Replacing residues in a nanobody against a RelE/StbE toxin

The starting design was a 121-residue nanobody, modelled against a bacterial type II toxin-antitoxin mRNA interferase of the RelE/StbE family. Its CDR1 and CDR2 lay against the toxin's helices, while CDR3 paired with a strand. All structures and binding effects here came from prediction, not laboratory measurement.

Target: MFTLVVPDQFLKTANKFFNRHPDLISQLIKIIEILINDPLHPSLQLHSLKGKFKGLSAIRLAYKYRITIIMQIEKKEITLIDIGSHNNIYR

Starting nanobody: QVQLQESGGGLVQAGGSLRLSCAASRSIGGSFLVNWYRQPPGMQRELVATIIGEGTIEYADSVKGRFTISRDRARNTVYLQMNSLKPEDTGVYYCNAFAVTKGGVRLKTYWGQGTQVTVSS

Co-folded model of the target and the binder:
Amino acid sequence: MFTLVVPDQFLKTANKFFNRHPDLISQLIKIIEILINDPLHPSLQLHSLKGKFKGLSAIRLAYKYRITIIMQIEKKEITLIDIGSHNNIYR
Amino acid sequence: QVQLQESGGGLVQAGGSLRLSCAASRSIGGSFLVNWYRQPPGMQRELVATIIGEGTIEYADSVKGRFTISRDRARNTVYLQMNSLKPEDTGVYYCNAFAVTKGGVRLKTYWGQGTQVTVSS
């Protein structure tokens, strides 16, 4: 099982995002449960980021939206970093 | 350690109201998500209502307009006001929280033991 690390900046970002997208809250809950139990589950569409985002990974929240994370397998920790549209979050 | 305890369940006639409480045994540092679930007889748990962060709220379509989730931070308690109850609302109601521990950023999951709600026709 993995531990999720939720920095204050992610809490602030999530509050703003879900205020605009309340219909995605139930999907976030599902994603949190999957991340804790099996962060490699195919439904997350986990992939590593490149370039200036090297060291980060992304998972799917919805068709247009991703969550960026840091996965530390040896510590069994996943840090939640950012949420945003696919086009904005990777720039 | 933190424990969640639900209360306020019981037997009520259709059309009636109940107010469920979910009390935390101590302050949960930064709550990220607080949820109410219900488990109808012979069925899986289903999400009923959620508060995320400081106040964005989402309800299941089946309860929207009839149920209201709210929070009293001073008492470390979350409420579910259930109005216009139907027999289909019968089940065990659970509160669930994802929150960080005091002095940290690690997310912990908390579940209550449940409270029975029975709505007679």
């Amino acid at each position: 099982m993995f531990t999720l690390v939720v920095p204050d900046q992610f809490l602030k970002t999530a509050n703003k995002f879900f205020n605009r997208h309340p219909d995605l809250i139930s999907q976030l809950i599902k994603i949190i449960e999957i991340l804790i139990n099996d962060p490699l589950h195919p439904s997350l569409q986990l992939h590593s980021l490149k370039g200036k985002f090297k060291g980060l990974s992304a998972i799917r929240l919805a068709y247009k939206y991703r969550i960026t994370i840091i996965m530390q397998i040896e510590k069994k920790e996943i840090t939640l970093i950012d949420i945003g549209s696919h086009n904005n979050i990777y720039r | 350690q933190v424990q969640l305890q639900e209360s306020g369940g019981g037997l009520v006639q259709a059309g009636g109201s109940l107010r469920l409480s979910c009390a935390a045994s101590r302050s949960i540092g930064g709550s990220f998500l607080v949820n109410w679930y219900r488990q109808p007889p012979g069925m899986q748990r289903e999400l009923v209502a959620t508060i995320i962060g400081e106040g964005t709220i989402e309800y299941a379509d089946s309860v929207k307009g009839r149920f209201t989730i709210s929070r009293d931070r001073a008492r470390n308690t979350v409420y579910l006001q259930m109005n216009s109850l139907k027999p289909e609302d019968t089940g065990v109601y659970y509160c669930n929280a994802f929150a960080v521990t005091k002095g940290g950023v690690r997310l912990k999951t908390y579940w209550g033991q449940g409270t029975q709600v029975t709505v007679s026709s």

Numbering runs sequentially along each chain, without an antibody scheme. Nanobody Phe32 sat among target Phe10, Leu11, Ala14, Leu28 and Ile32, while nanobody residues 105 and 107 made backbone hydrogen bonds to target Val6 and Leu4. Every replacement was made in the nanobody, starting from the best design so far, the incumbent.

The first design was Gly53→Leu + Arg106→Asn. Gly53 in CDR2 had grazed target Asn15, and Arg106 in CDR3 had touched Thr3 and formed a salt bridge with Glu77. The pair reduced predicted affinity. Leu53 reached target Leu11 and Asn15, but neutral Asn106 kept only Thr3, so the lost charge pairing may have outweighed the added packing.

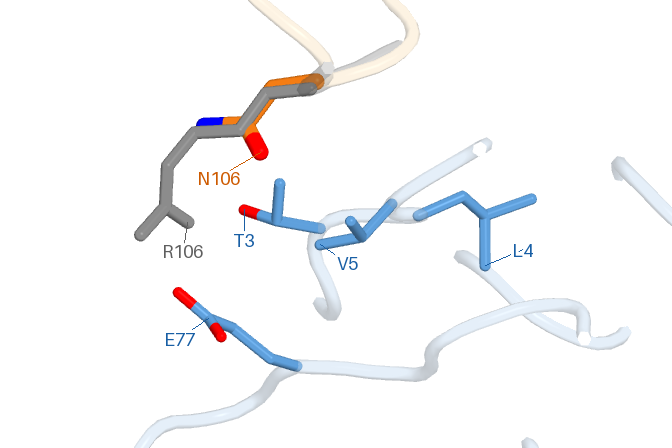
Arg106→Asn near target Thr3 and Glu77, with the old side chain gray, the new one orange and target residues blue. Here and below, any dashes link polar atoms that lie close in one sampled model; the text follows the consensus of the predictions, so the two can differ.

Ile52→Thr + Val100→Ile changed a CDR2 residue resting on target Phe18 and Ile25 and a CDR3 residue just reaching Val6. Predicted binding fell far below the incumbent's. The nanobody adopted another pose, with Thr52 hydrogen-bonded to target Asp8 and Ile100 against Val6, Phe10 and Leu11. Polar threonine may have suited the hydrophobic patch poorly.

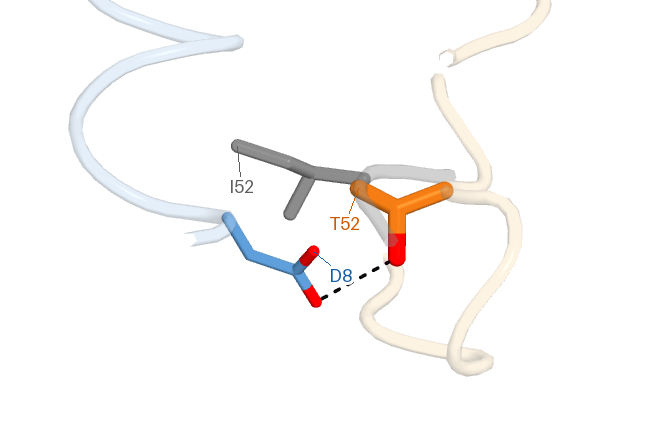
Ile52→Thr near target Asp8, with the designs superimposed.

Consider Glu54→Ser + Glu58→Asp, in CDR2, where Glu54 had brushed target Asn15 and Glu58 had leaned on Ile25. This helped predicted binding greatly and became the incumbent. Ser54 packed against target Asn15, and both it and nanobody Thr56 hydrogen-bonded to Asn19. Asp58 retained Ile25, although Ile52 lost Phe18. Shorter side chains plausibly let the loop settle against the helix's polar groups.

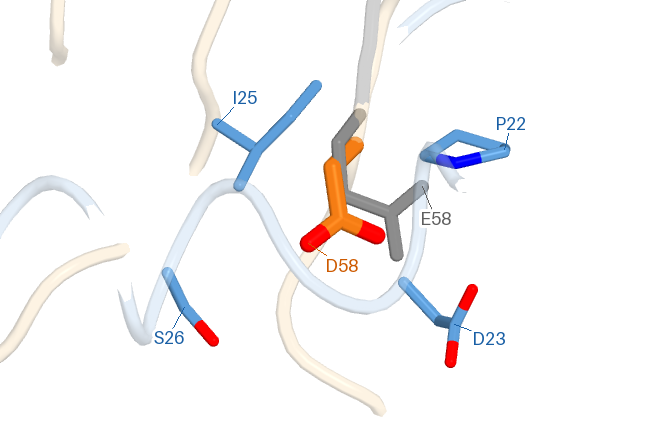
Glu58→Asp beside target Pro22, Asp23, Ile25 and Ser26.

Ile52→Ser + Thr56→Ser shortened the residue on target Ile25 and the one touching Asn19 and Pro22. Against the incumbent, modelled binding was far weaker. In a new pose, Ser52 had no consistent partner and Ser56 hydrogen-bonded to target Lys12. Removing nonpolar bulk probably loosened CDR2's hold.

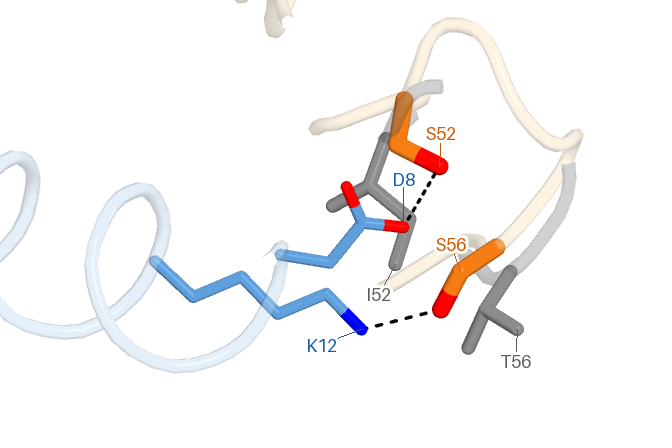
Ile52→Ser + Thr56→Ser near target Asp8 and Lys12, with the designs superimposed.

Thr56→Lys + Thr109→Ile altered that same partner of target Asn19 and Pro22, plus a CDR3 residue skimming Ile36. The variant was expected to bind about as well as the incumbent, which stayed. Lys56 kept the packing without the hydrogen bond, Ile109 remained peripheral, and Ile52 regained target Phe18. The hydrogen bond from position 56 seemed dispensable.

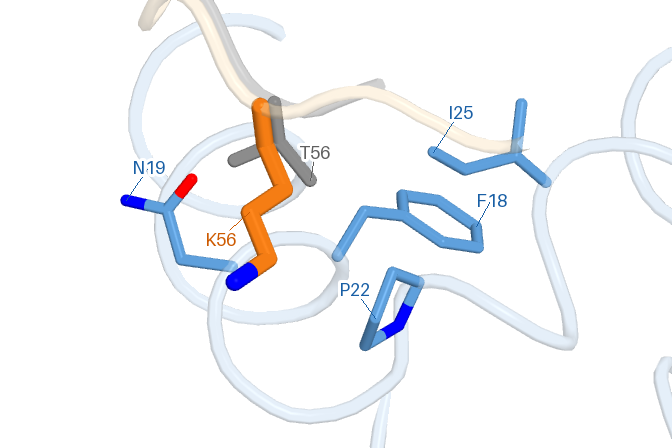
Thr56→Lys beside target Phe18, Asn19, Pro22 and Ile25.

Next came Asn35→Met + Thr50→Leu + Ser54→Asn. Asn35 in CDR1 had grazed target Ile29, Thr50 in CDR2 had rested on Ile25 and Ile29, and Ser54 had engaged Asn15 and Asn19. In the model, this looked like a large step backward. The pose changed, leaving Leu50 without a stable contact, Met35 brushing target Leu4 and Asn54 against Glu33. The larger residues may not have fitted the original arrangement.

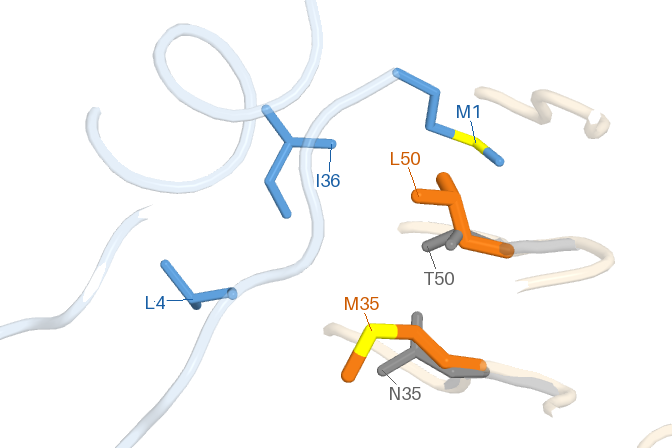
Asn35→Met + Thr50→Leu near target Met1, Leu4 and Ile36, with the designs superimposed.

Val105→Lys + Thr109→Lys added positive charge to CDR3, where Val105 had touched target Val5 and paired with Val6, and Thr109 had skimmed Ile36. The replacements enhanced predicted affinity and were carried forward. Lys105 kept the backbone bond, packed against target Pro7 and formed a salt bridge with Asp8, while Lys109 formed one with Glu33. Nanobody Val100 also gained packing on Val6 and Leu11. Complementing the target's acidic residues was a likely benefit.

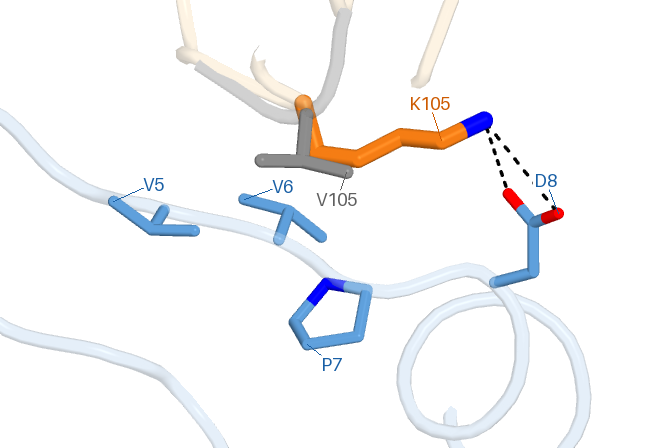
Val105→Lys along target Val5, Val6, Pro7 and Asp8.

Ile52→Tyr + Lys105→Asp + Leu107→Ser changed the partners of target Ile25, of Val6, Pro7 and Asp8, and of Leu4, Val6 and Ile32, respectively. Computed binding dropped sharply. The nanobody repositioned, Tyr52 moved to target Asp8, Leu11 and Lys12, and positions 105 and 107 lost their strand pairing. Repulsion from Asp8, lost hydrophobic packing and tyrosine's bulk could each have contributed.

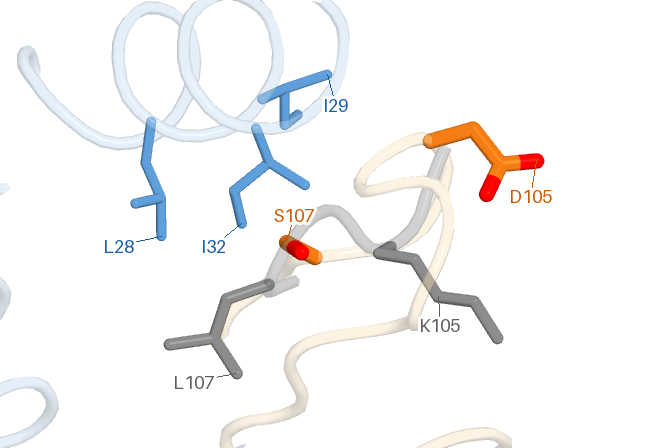
Lys105→Asp + Leu107→Ser near target Leu28, Ile29 and Ile32, with the designs superimposed.

Take Phe32→Trp + Gly53→Ser + Gly103→Arg. Phe32 had occupied the hydrophobic patch around target Phe10 and Leu28, Gly53 had grazed Asn15, and Gly103 in CDR3 had lacked a regular partner. The combination helped predicted binding and became the incumbent. Trp32 covered target Val6, Phe10, Leu11, Leu28 and Ile32, and both it and Ser53 hydrogen-bonded to Asn15. Tryptophan offers a broad ring with a hydrogen-bond donor, which probably suited this patch and its polar rim. Arg103 found no lasting contact.

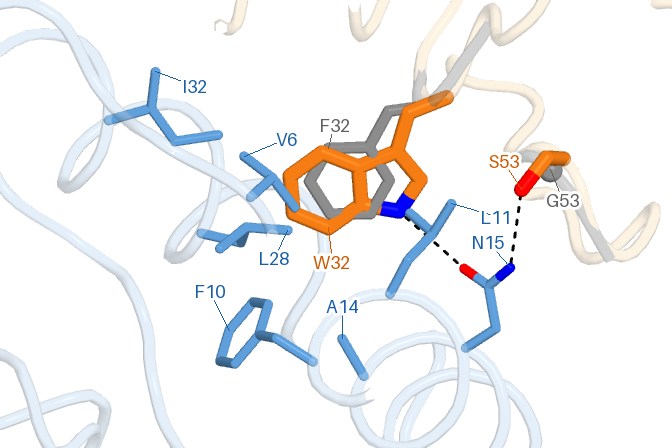
Phe32→Trp + Gly53→Ser among target Val6, Phe10, Leu11, Asn15, Leu28 and Ile32.

Ile52→Ser + Ser53→Leu replaced the neighbors that met target Ile25 and Asn15. Relative to the incumbent, predicted binding was weaker. Neither new residue held a contact, Trp32 lost its bond to target Asn15, and nanobody Leu33 and Thr50 lost Leu28 and Ile29. The polarity of each replacement seemed mismatched to its site.

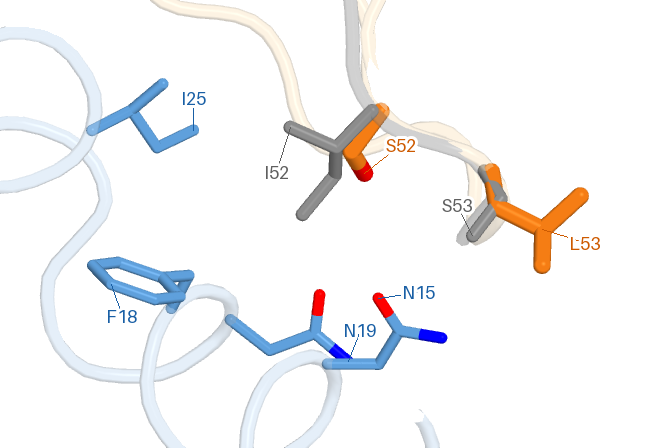
Ile52→Ser + Ser53→Leu near target Asn15, Phe18, Asn19 and Ile25.

In Ser54→Gly + Phe98→Tyr, the outgoing serine had engaged target Asn15 and Asn19, and the CDR3 phenylalanine had rested on Ile32. The design was expected to bind about equally well and was not retained. Gly54 gave up the Asn19 hydrogen bond, while Tyr98 kept Ile32 and hydrogen-bonded to target Glu33. The loss and gain may have cancelled.

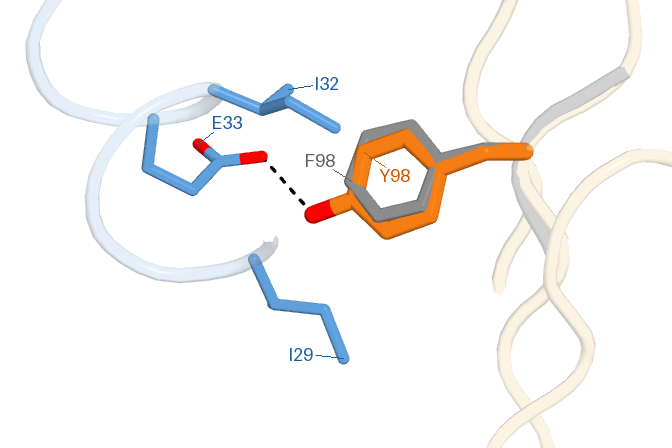
Phe98→Tyr beside target Ile29, Ile32 and Glu33.

Asn35→Tyr + Ile52→Tyr + Val100→Phe put rings where smaller residues had grazed target Ile29 and packed against Ile25 and Val6, respectively. The prediction was a major setback. The pose shifted, and only Phe100 of the three kept its partner. Trp32 also lost target Leu11 and Asn15, suggesting that added bulk had displaced existing contacts.

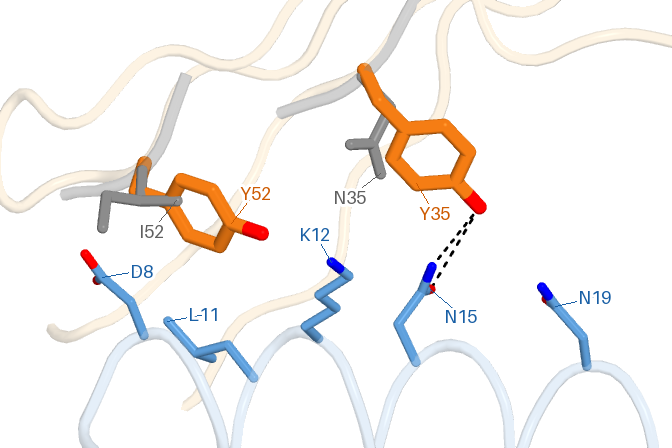
Asn35→Tyr + Ile52→Tyr near target Asp8, Leu11, Lys12 and Asn15, with the designs superimposed.

Gly104→Tyr + Lys105→Asn changed a CDR3 glycine skimming target Val5 and the lysine meeting Val6, Pro7 and Asp8. The pair was roughly neutral for predicted affinity, so the incumbent stood. Tyr104 remained marginal. Asn105 preserved the strand pairing and added side-chain hydrogen bonds to target Asp8 and the Val6 backbone, apparently compensating for the salt bridge.

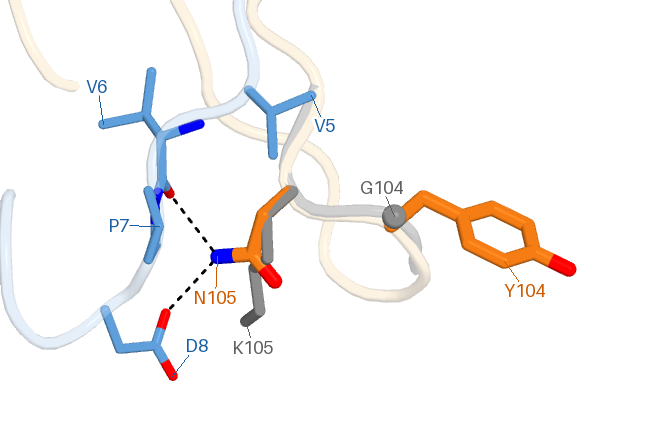
Gly104→Tyr + Lys105→Asn along target Val5, Val6, Pro7 and Asp8.

Ile52→Ser + Asp58→Glu altered residues that both touched target Ile25, with Asp58 also meeting Pro22. Predicted binding was far below the incumbent's. The model could not place the nanobody reliably, so no new contacts could be read. Losing isoleucine's packing and restoring the longer glutamate were both possible causes.

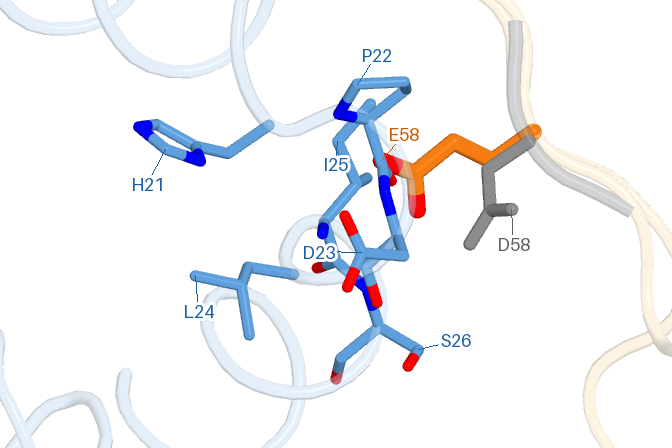
Asp58→Glu near target Pro22, Asp23 and Ile25, with the designs superimposed.

Turn to Thr56→Ile + Lys105→Asn, at the residues contacting target Asn19 and Pro22, and Val6, Pro7 and Asp8. Predicted binding hardly changed, and the incumbent remained. Ile56 still touched target Asn19, though neither it nor Ser54 hydrogen-bonded there. Asn105 again bonded to Val6 and Asp8, suggesting that a neutral donor could stand in for lysine.

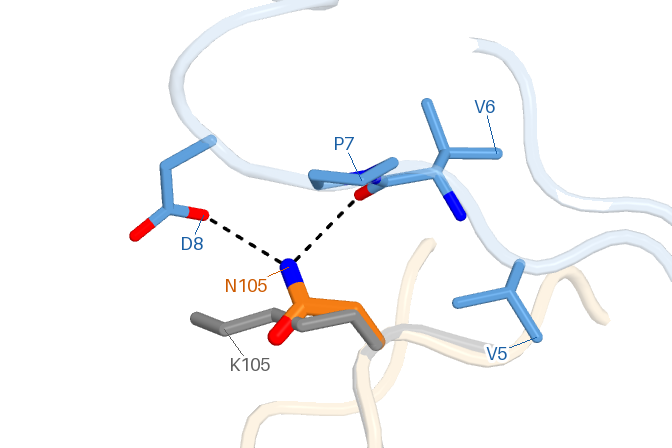
Lys105→Asn beside target Val5, Val6, Pro7 and Asp8.

Ser53→Thr + Asp58→Tyr + Leu107→Ile changed the partners of target Asn15, of Pro22 and Ile25, and of Leu4, Val6 and Ile32, respectively. Against the incumbent, computed binding was weaker. Tyr58 spread over target Asp23, Ile25 and Ser26, but Thr53 and Trp32 made no hydrogen bonds to Asn15, and Ile107 kept its strand pairing while losing Ile32. Even conservative changes in branching may have spoiled the fit.

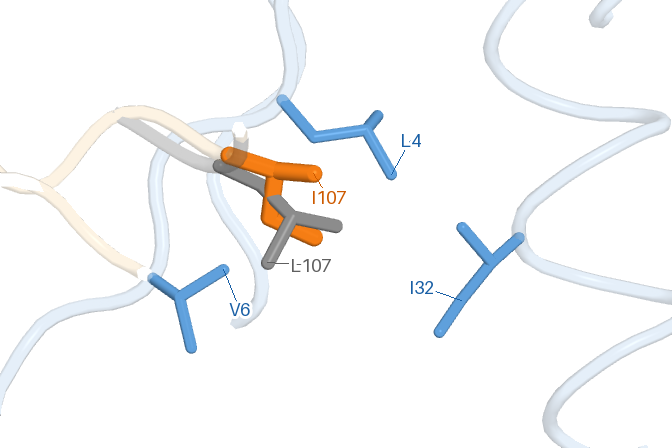
Leu107→Ile beside target Leu4, Val6 and Ile32.

The best design overall carried Phe32→Trp + Gly53→Ser + Glu54→Ser + Glu58→Asp + Gly103→Arg + Val105→Lys + Thr109→Lys. It was predicted to bind far better than the start, with a confidently modelled interface.

Final nanobody: QVQLQESGGGLVQAGGSLRLSCAASRSIGGSWLVNWYRQPPGMQRELVATIISSGTIDYADSVKGRFTISRDRARNTVYLQMNSLKPEDTGVYYCNAFAVTKRGKRLKKYWGQGTQVTVSS

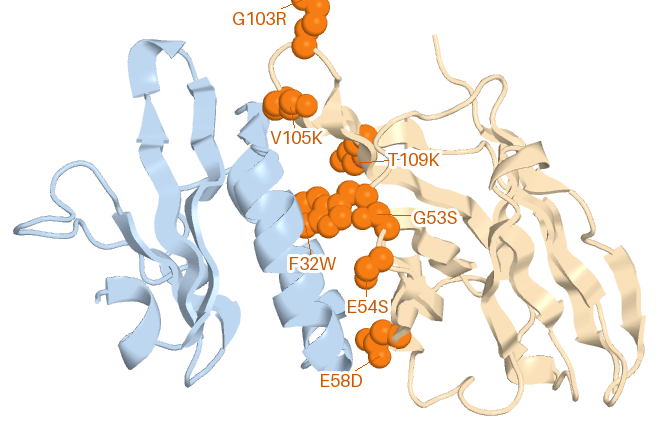
The final complex, with the target pale blue, the nanobody pale orange and changed side chains as orange spheres.

Because replacements always came in groups, individual contributions remained inferences. The predictions favored tryptophan at nanobody position 32 on the target's hydrophobic patch, with Ile52 and Thr50 against target Ile25. Every design that replaced Ile52 fared worse. They also favored small polar residues at 53 and 54, facing target Asn15 and Asn19, and aspartate at 58, while position 56 accepted lysine or isoleucine.

In CDR3, the predictions favored intact backbone pairing with target Leu4 and Val6, leucine at 107, and side chains complementing the target's acids: lysine or asparagine at 105 for Asp8, arginine at 106 for Glu77 and lysine at 109 for Glu33. They argued against negative charge at 105, extra bulk at 35, 50 and 53, and giving up hydrophobic packing at 52 or 107.